Replacements in a minibinder against a Pseudoalteromonas DUF4410 protein

The target was a DUF4410 domain-containing protein from Pseudoalteromonas, possibly a single domain of it.

Target sequence: MAFITVASVLLCACNSSPKQQTNPSNPVEQNNKAISLTLDTVDFASDTAGAKVKVECLMLERLTTAILKSSQRYPLVVKERIAGVAQTEFVLKATYTNVNAHRWVFPSLRPSSSATVKAEILKNDQVVATISKEIGSGAAFGACDRLEKIALAGGRYISKWAAKQNYN

Starting minibinder, 64 residues: LDEYLYIILKEYAGGLSREQIERLADEYDLDELYDVLDDYELDDDEYRALQYIIDYKEEEEEAA

Folding the sequences together gives this model.
Amino acid sequence: MAFITVASVLLCACNSSPKQQTNPSNPVEQNNKAISLTLDTVDFASDTAGAKVKVECLMLERLTTAILKSSQRYPLVVKERIAGVAQTEFVLKATYTNVNAHRWVFPSLRPSSSATVKAEILKNDQVVATISKEIGSGAAFGACDRLEKIALAGGRYISKWAAKQNYN
Amino acid sequence: LDEYLYIILKEYAGGLSREQIERLADEYDLDELYDVLDDYELDDDEYRALQYIIDYKEEEEEAA
Repeated sequence: MAFITVASVLLCACNSSPKQQTNPSNPVEQNNKAISLTLDTVDFASDTAGAKVKVECLMLERLTTAILKSSQRYPLVVKERIAGVAQTEFVLKATYTNVNAHRWVFPSLRPSSSATVKAEILKNDQVVATISKEIGSGAAFGACDRLEKIALAGGRYISKWAAKQNYN
Repeated sequence: LDEYLYIILKEYAGGLSREQIERLADEYDLDELYDVLDDYELDDDEYRALQYIIDYKEEEEEAA
């Protein structure tokens, strides 16, 4: 009863190309089908963050940079909107819909921040996909540092989400 | 992912050696490392340790 298992193990070892397995960063890129998105706006929703947070924390800049950088890992071409330049068929918008600069994570009571990022993909000015994600960070003493880490994570999340959408 | 997070937490207490960083960077794709960084609310030490691994892996891939 024990003799058959040895041969099965060796056959599994012969398929040694694990580097090819699921490189999720590149599966669609090999088909030369990159989707172009215009990043139209990255903004705060009305009354979402205090003026001090908007001025002192680089949340808009970090989210924008993270979307542009992280999208390069997927079959996406994301470019910021330029006035007077024709937009691509699909448009991406990102919005912070909630910002909590000072949050206590009970019971640890360590410093924490959170924000909710919303992303929309539009085709012909109509929303065809939307996502909303609450992101937290306790990984810094200062609230701006935590909010900027949230912005970076939000941009990675949005880029990964955008790559999974159906653009037909 | 649970196993990856457990490994990071298990090793954070004294910082990671160069060999540990290299080994973890070889074992995991950037996507997996970023998933842990972003999907878990890490503390400062855990975040820093994972960021070192990510930085090493990104530098290695950029040089290649």

Every structure and outcome here was a computer's prediction, not a laboratory finding.

The first mutant, L30G+Y47Q, was compared with the starting design as the incumbent. Binder L30, in helix 3, had rested against target R73, and binder Y47, in helix 4, against target A139 and K149. The result was a large predicted loss, and the mutant could not be placed reliably on the target. Both replacements removed hydrophobic surface, and glycine tends to weaken helices, so either could have been responsible.

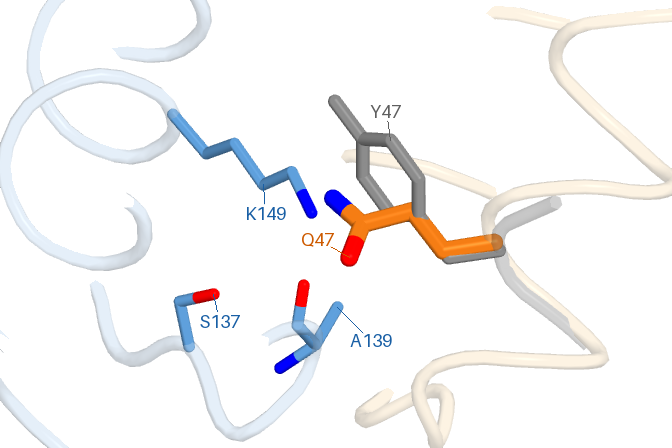
Y47Q is overlaid on the incumbent's pose near target S137, A139 and K149, with the old side chain gray, the new one orange and target residues blue. Throughout, dashed lines are the polar contacts of just the one model drawn; a bond that most other predictions lack is treated as absent in the text.

L37Q+L42F changed two binder leucines at the edge of the interface. L37, in helix 3, had grazed target R156, and L42, in the following loop, had brushed target R110, G138 and A139. Predicted affinity fell sharply, and no dependable binding arrangement emerged. Such faint contacts explained little, though the leucines may have supported the binder's own fold.

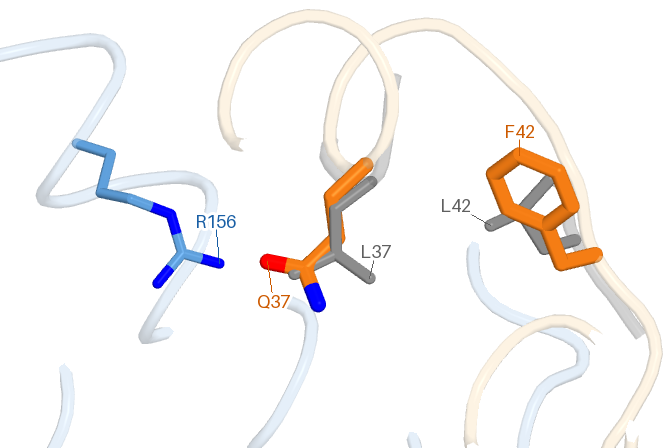
L37Q and L42F are overlaid on the incumbent's pose, with target R156 drawn.

In D31E+Y34F+E41L, binder D31 had formed a salt bridge with target R73, and Y34 had lain against target R156. Binder E41, in the loop, had a salt bridge to target R103, hydrogen bonds to S112 and the R110 backbone, and close contact with G136 and S137. The calculation strongly disfavored this mutant and left its position uncertain. E41L was the plausible suspect, since a leucine side chain can neither pair with a charge nor form hydrogen bonds.

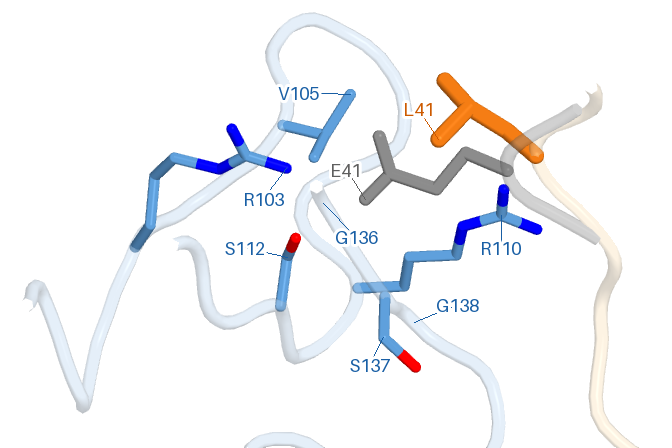
E41L is overlaid on the incumbent's pose among target R103, R110, S112, G136 and S137.

Y34R+D44I replaced the binder tyrosine lying against target R156 and a helix 4 aspartate that skimmed target G138, A139, A140 and K149. It was a much poorer predicted binder, with no trustworthy complex. An arginine facing R156 might have been repelled, while isoleucine gave up an acid near K149.

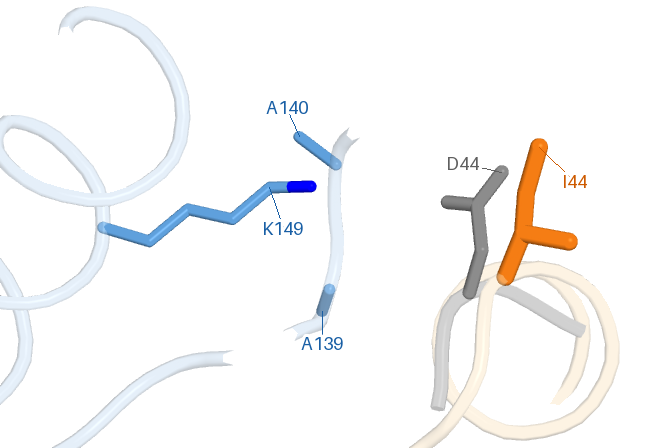
D44I is overlaid on the incumbent's pose beside target A139, A140 and K149.

Next came D29Q+D38E. Binder D29, in a loop, had no lasting contact, whereas D38, in helix 3, lay against target A153 and formed a salt bridge with R156. The predicted effect was strongly negative, and the docking became unreliable. Glutamate kept the charge but added a methylene group, so reach may have mattered here, although D29Q could not be excused.

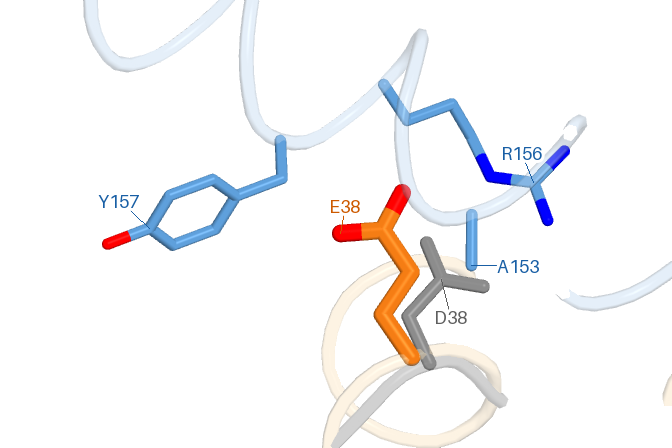
D38E is overlaid on the incumbent's pose near target A153, R156 and Y157.

Y34Q+D43F+D44I altered the binder's ring against target R156 and two neighboring aspartates. D43, in the loop, had lightly met target R110, G138 and A139, and D44 had skimmed G138 to A140 and K149. Predicted affinity fell, though less steeply than in the earlier mutants. The placement was again uncertain, and the costs of losing the ring and the two acids could not be separated.

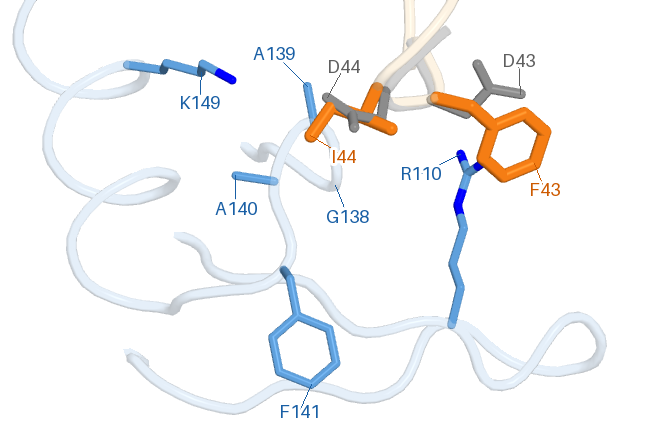
D43F and D44I are overlaid on the incumbent's pose near target R110, A139, F141 and K149.

E27K+A64Q changed a residue in binder helix 2 and the binder's C-terminal residue, neither in steady contact with the target. This gave a predicted gain, and the mutant became the incumbent. The new side chains also stayed clear of the target, so contacts did not explain it. Lysine might have eased repulsion within this very acidic binder.

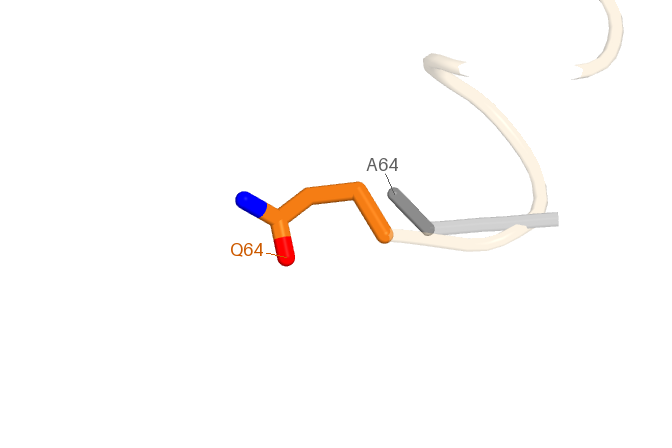
A64Q is shown, with no target residue close enough to draw.

D44E+Y47R+E58A lay wholly in binder helix 4. In the incumbent, D44 rested on target A139, Y47 met A139 and K149, and E58 just reached K69. A large predicted loss followed, with no credible docking. Arginine at 47 would have brought a positive charge toward K149, one possible cause among the three changes.

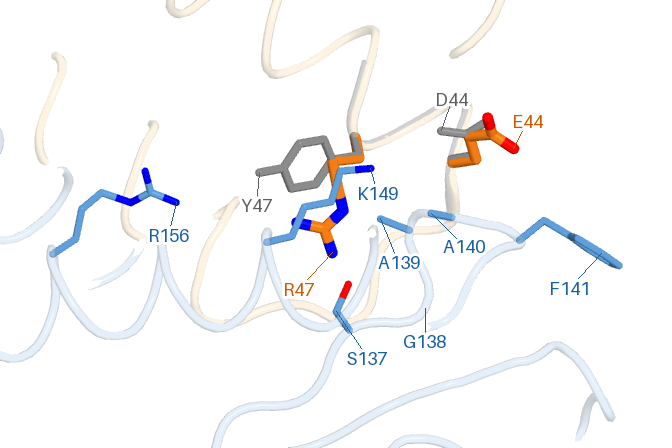
D44E and Y47R are overlaid on the incumbent's pose near target A139, A140, K149 and R156.

D38V+E41V+L42F involved two of the binder's salt bridges, from D38 to target R156 and from E41 to target R103. D38 also met A153, E41 also met S112, G136 and S137, and binder L42 brushed G138 and A139. The mutant was heavily disfavored by the calculation and had no reliable placement. Valines could sustain neither charge pair, which probably contributed.

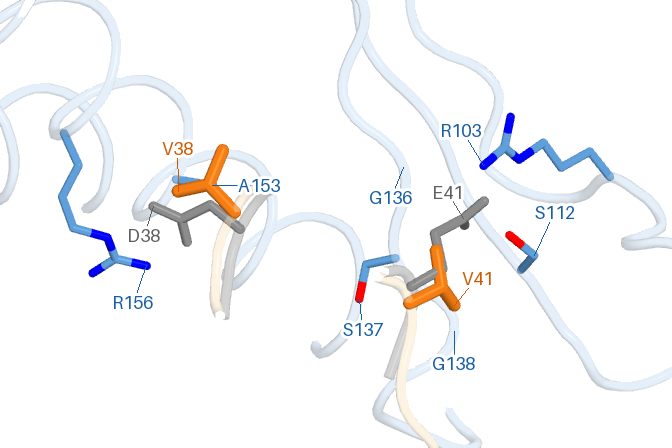
D38V and E41V are overlaid on the incumbent's pose near target R103, S112, A153 and R156.

D35M+E41D+D44F replaced three binder acids: D35 in helix 3, paired with target K160; E41, paired with R103 and hydrogen-bonded to S112; and D44, resting on A139. Predicted affinity dropped steeply, and the complex was left undefined. Methionine could not form the K160 salt bridge, and aspartate may have been too short to serve at 41.

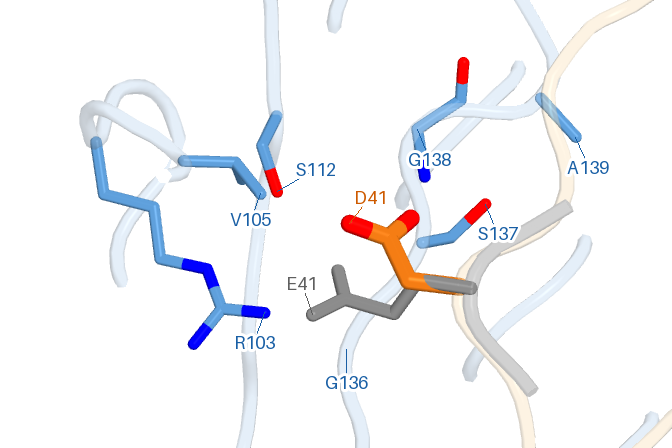
E41D is overlaid on the incumbent's pose among target R103, S112, G136 and S137.

With E41A+D44L+Y47R, the binder residues concerned were the glutamate paired with target R103 and the two helix 4 residues covering target A139, of which Y47 also met K149. This was a far poorer predicted binder, whose position remained in doubt. Removing two acids and adding an arginine probably suited this basic surface badly.

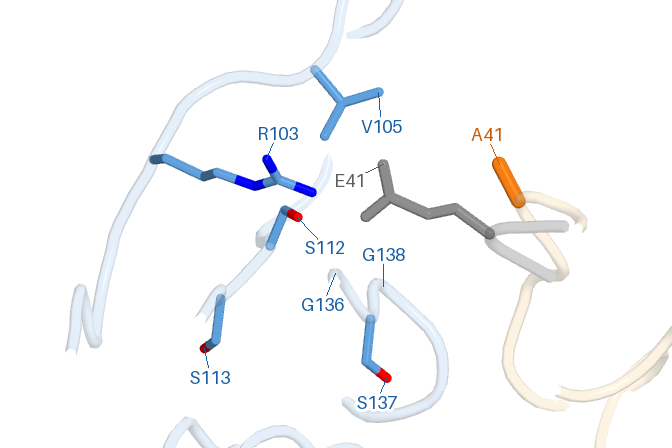
E41A is overlaid on the incumbent's pose near target R103, V105, S112 and G136.

D38E+D44V+Y47K changed the binder's partner for target A153 and R156, along with the same pair over A139 and K149. The predicted effect was large and negative, and no binding arrangement could be trusted. This second appearance of D38E was consistent with a preference for the shorter acid, but lysine facing K149 offered an equally reasonable explanation.

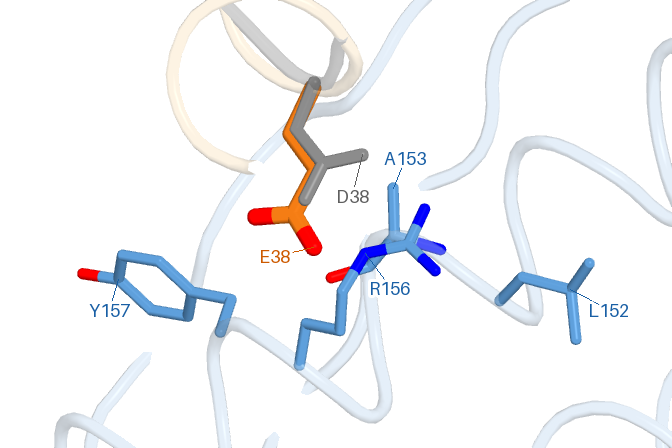
D38E is overlaid on the incumbent's pose beside target L152, A153, R156 and Y157.

D38Y+E41T+Y47D replaced the binder acids paired with target R156 and R103, and the ring against target A139 and K149. The calculation disfavored it by a wide margin and could not settle its placement. An aspartate at 47 might in principle have attracted K149, but any such benefit failed to offset removing both acids and the ring.

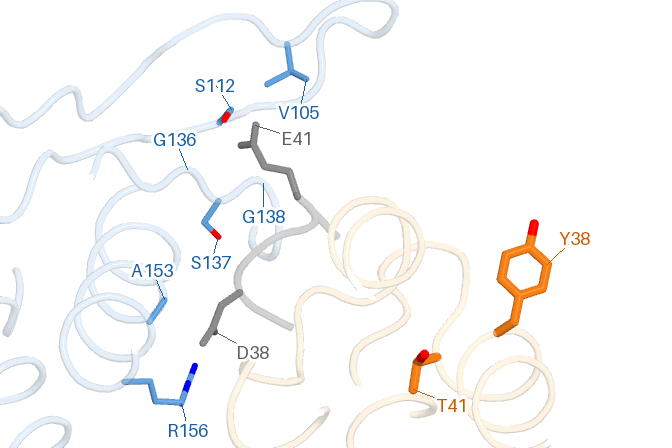
D38Y and E41T are overlaid on the incumbent's pose near target S112, G136, A153 and R156.

In L9I+D43Y, binder L9 in helix 1 had no steady target contact, and loop residue D43 had only grazed target R110, G138 and A139. Predicted affinity rose, and both replacements passed into the new incumbent. I9 stayed away from the target, while Y43 settled against R110. Aromatic rings can stack with arginine, making this a plausible source of the gain, though L9I was never tested separately. The earlier D43F mutant had carried two other changes, so it was no fair test of a ring here.

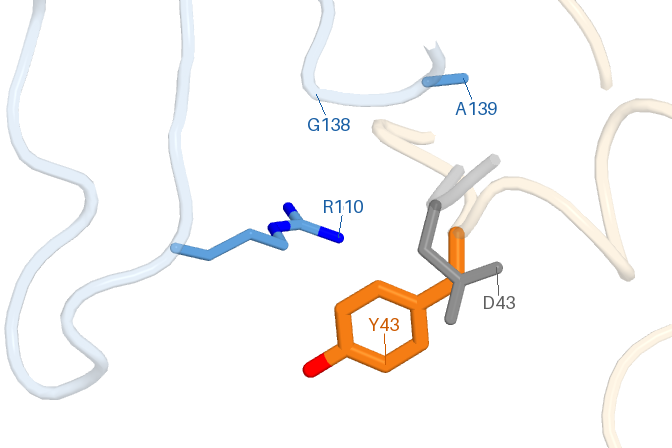
D43Y is shown with target R110, G138 and A139.

Y34F+D55Q changed binder Y34, which by then lay against both target R73 and R156, and D55, a helix 4 residue without a lasting contact. Predicted affinity was essentially unchanged, and the incumbent stayed. The binder shifted on the target, but F34 still met both arginines. The ring therefore seemed to matter more than its hydroxyl, and Y34F became a less likely cause of the loss with D31E+Y34F+E41L.

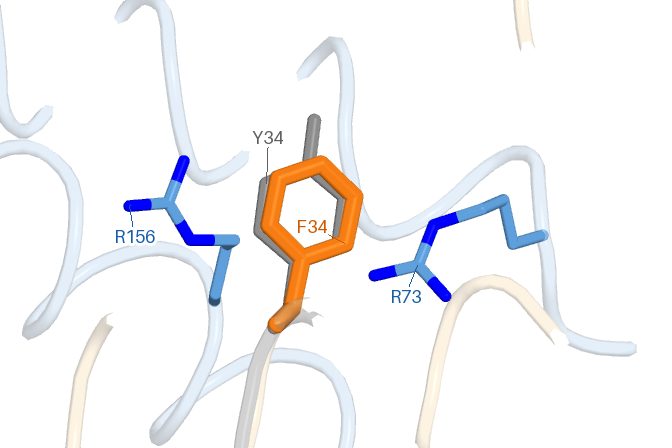
Y34F is shown with target R73 and R156.

D26A+Y34F+E61L combined the same change against target R73 and R156 with replacements of two noncontacting binder acids, in helices 2 and 4. The calculation favored this mutant, which took over as incumbent. F34 kept both contacts, and A26 and L61 made no steady ones. Binder E41 lost its hydrogen bond to target S112, and Y47 lost contact with A139, so the interface did not account for the gain. Alanine and leucine may have stabilized their helices.

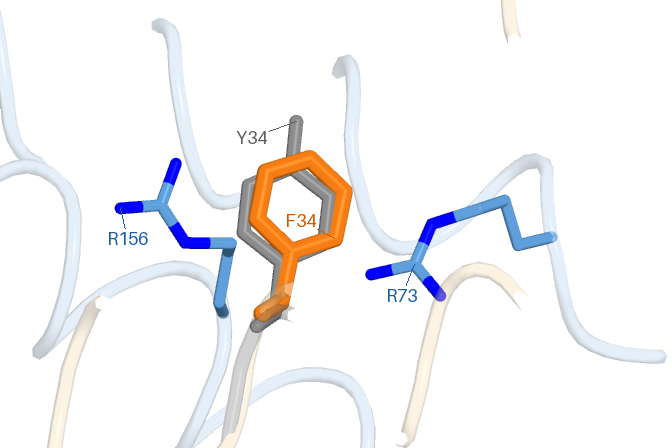
The Y34F replacement is drawn alongside target R73 and R156.

I7R+I54V+E59A altered one residue in binder helix 1 and two in helix 4, none steadily touching the target. It was a better predicted binder and became the incumbent. The new residues also made no lasting contact, but binder Y47 regained target A139, and E58 formed a salt bridge with target K69, while D44 lost a contact with A140. The benefit was presumably indirect, perhaps through the seating of helix 4.

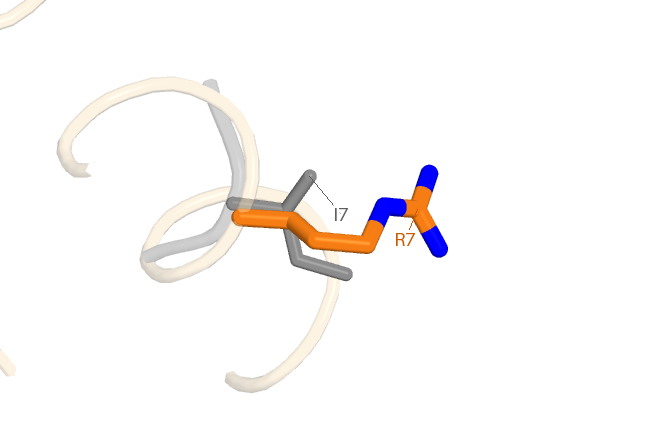
I7R is shown, with no target residue near enough to be drawn.

G15N+E41K+Y43D changed three binder loop residues. G15 had no steady contact, E41 paired with target R103 and lay against G136, and Y43 rested on R110. The outcome was a large predicted loss. N15 and K41 made no lasting contact, and D43 only brushed A139. The binder shifted, with its Y40 meeting target G136 and its D44 pairing with K149, while its D31 left target Y74. These new contacts apparently could not make up for reversing the charge beside R103 and removing the ring from R110.

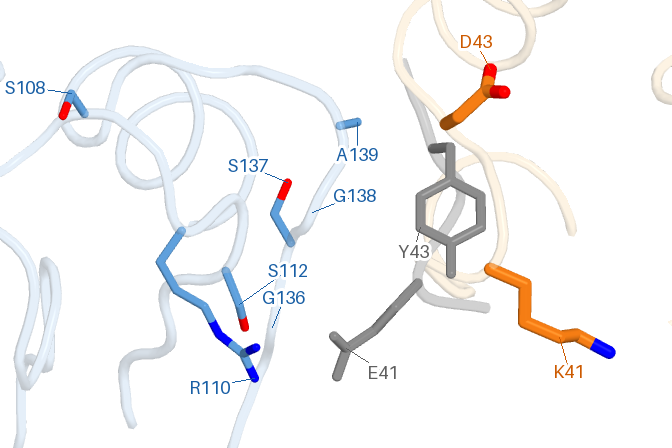
E41K and Y43D are shown near target R110, S112, G136 and A139.

In Y43I+Y47F+E58N, binder Y43 had rested on target R110, Y47 had met A139 and K149, and E58 had paired with K69. Predicted affinity fell a long way, and the mutant could not be docked with confidence. It lacked a ring, a hydroxyl and a charge at once, so whether phenylalanine alone would serve at 47 remained unknown.

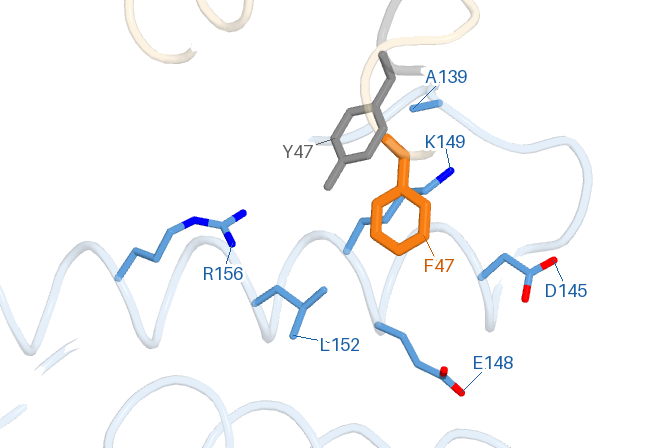
Y47F is overlaid on the incumbent's pose near target A139, D145, E148 and K149.

The best design overall was thus the incumbent left by I7R+I54V+E59A. It carried I7R+L9I+D26A+E27K+Y34F+D43Y+I54V+E59A+E61L+A64Q, had a confidently modelled interface, and was a far better predicted binder than the start.

Final sequence: LDEYLYRIIKEYAGGLSREQIERLAAKYDLDELFDVLDDYELYDDEYRALQYIVDYKEAELEAQ

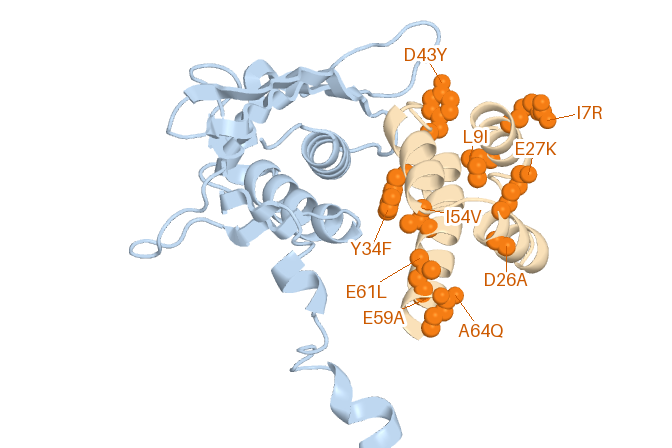
The whole final complex is shown with the target pale blue, the binder pale orange and the side chains that differ from the start as orange spheres.

The predictions favored a binder that met this target's arginines and lysines with well-placed acids and rings. The binder's acids were D31 for target R73, with a hydrogen bond to Y74; D35 for K160; D38 for R156, beside A153; E41 for R103, beside G136; and E58 for K69. Its rings were phenylalanine or tyrosine at 34 against target R73 and R156, Y43 against R110, and Y47 against A139 and K149. Binder L30 added a hydrophobic contact with R73, and D44 rested on A139.

The predictions argued most consistently against replacing binder D38, E41, D44 or Y47, even with similar residues, and against putting positive charges opposite the basic face. Every mutant that changed one of those four was a predicted loss, although each carried other replacements too, so no single position was proved essential. The calculation instead favored keeping those contacts, with a tyrosine beside target R110 and fewer acids away from the interface, though the contacts left the benefit of the distant changes largely unexplained.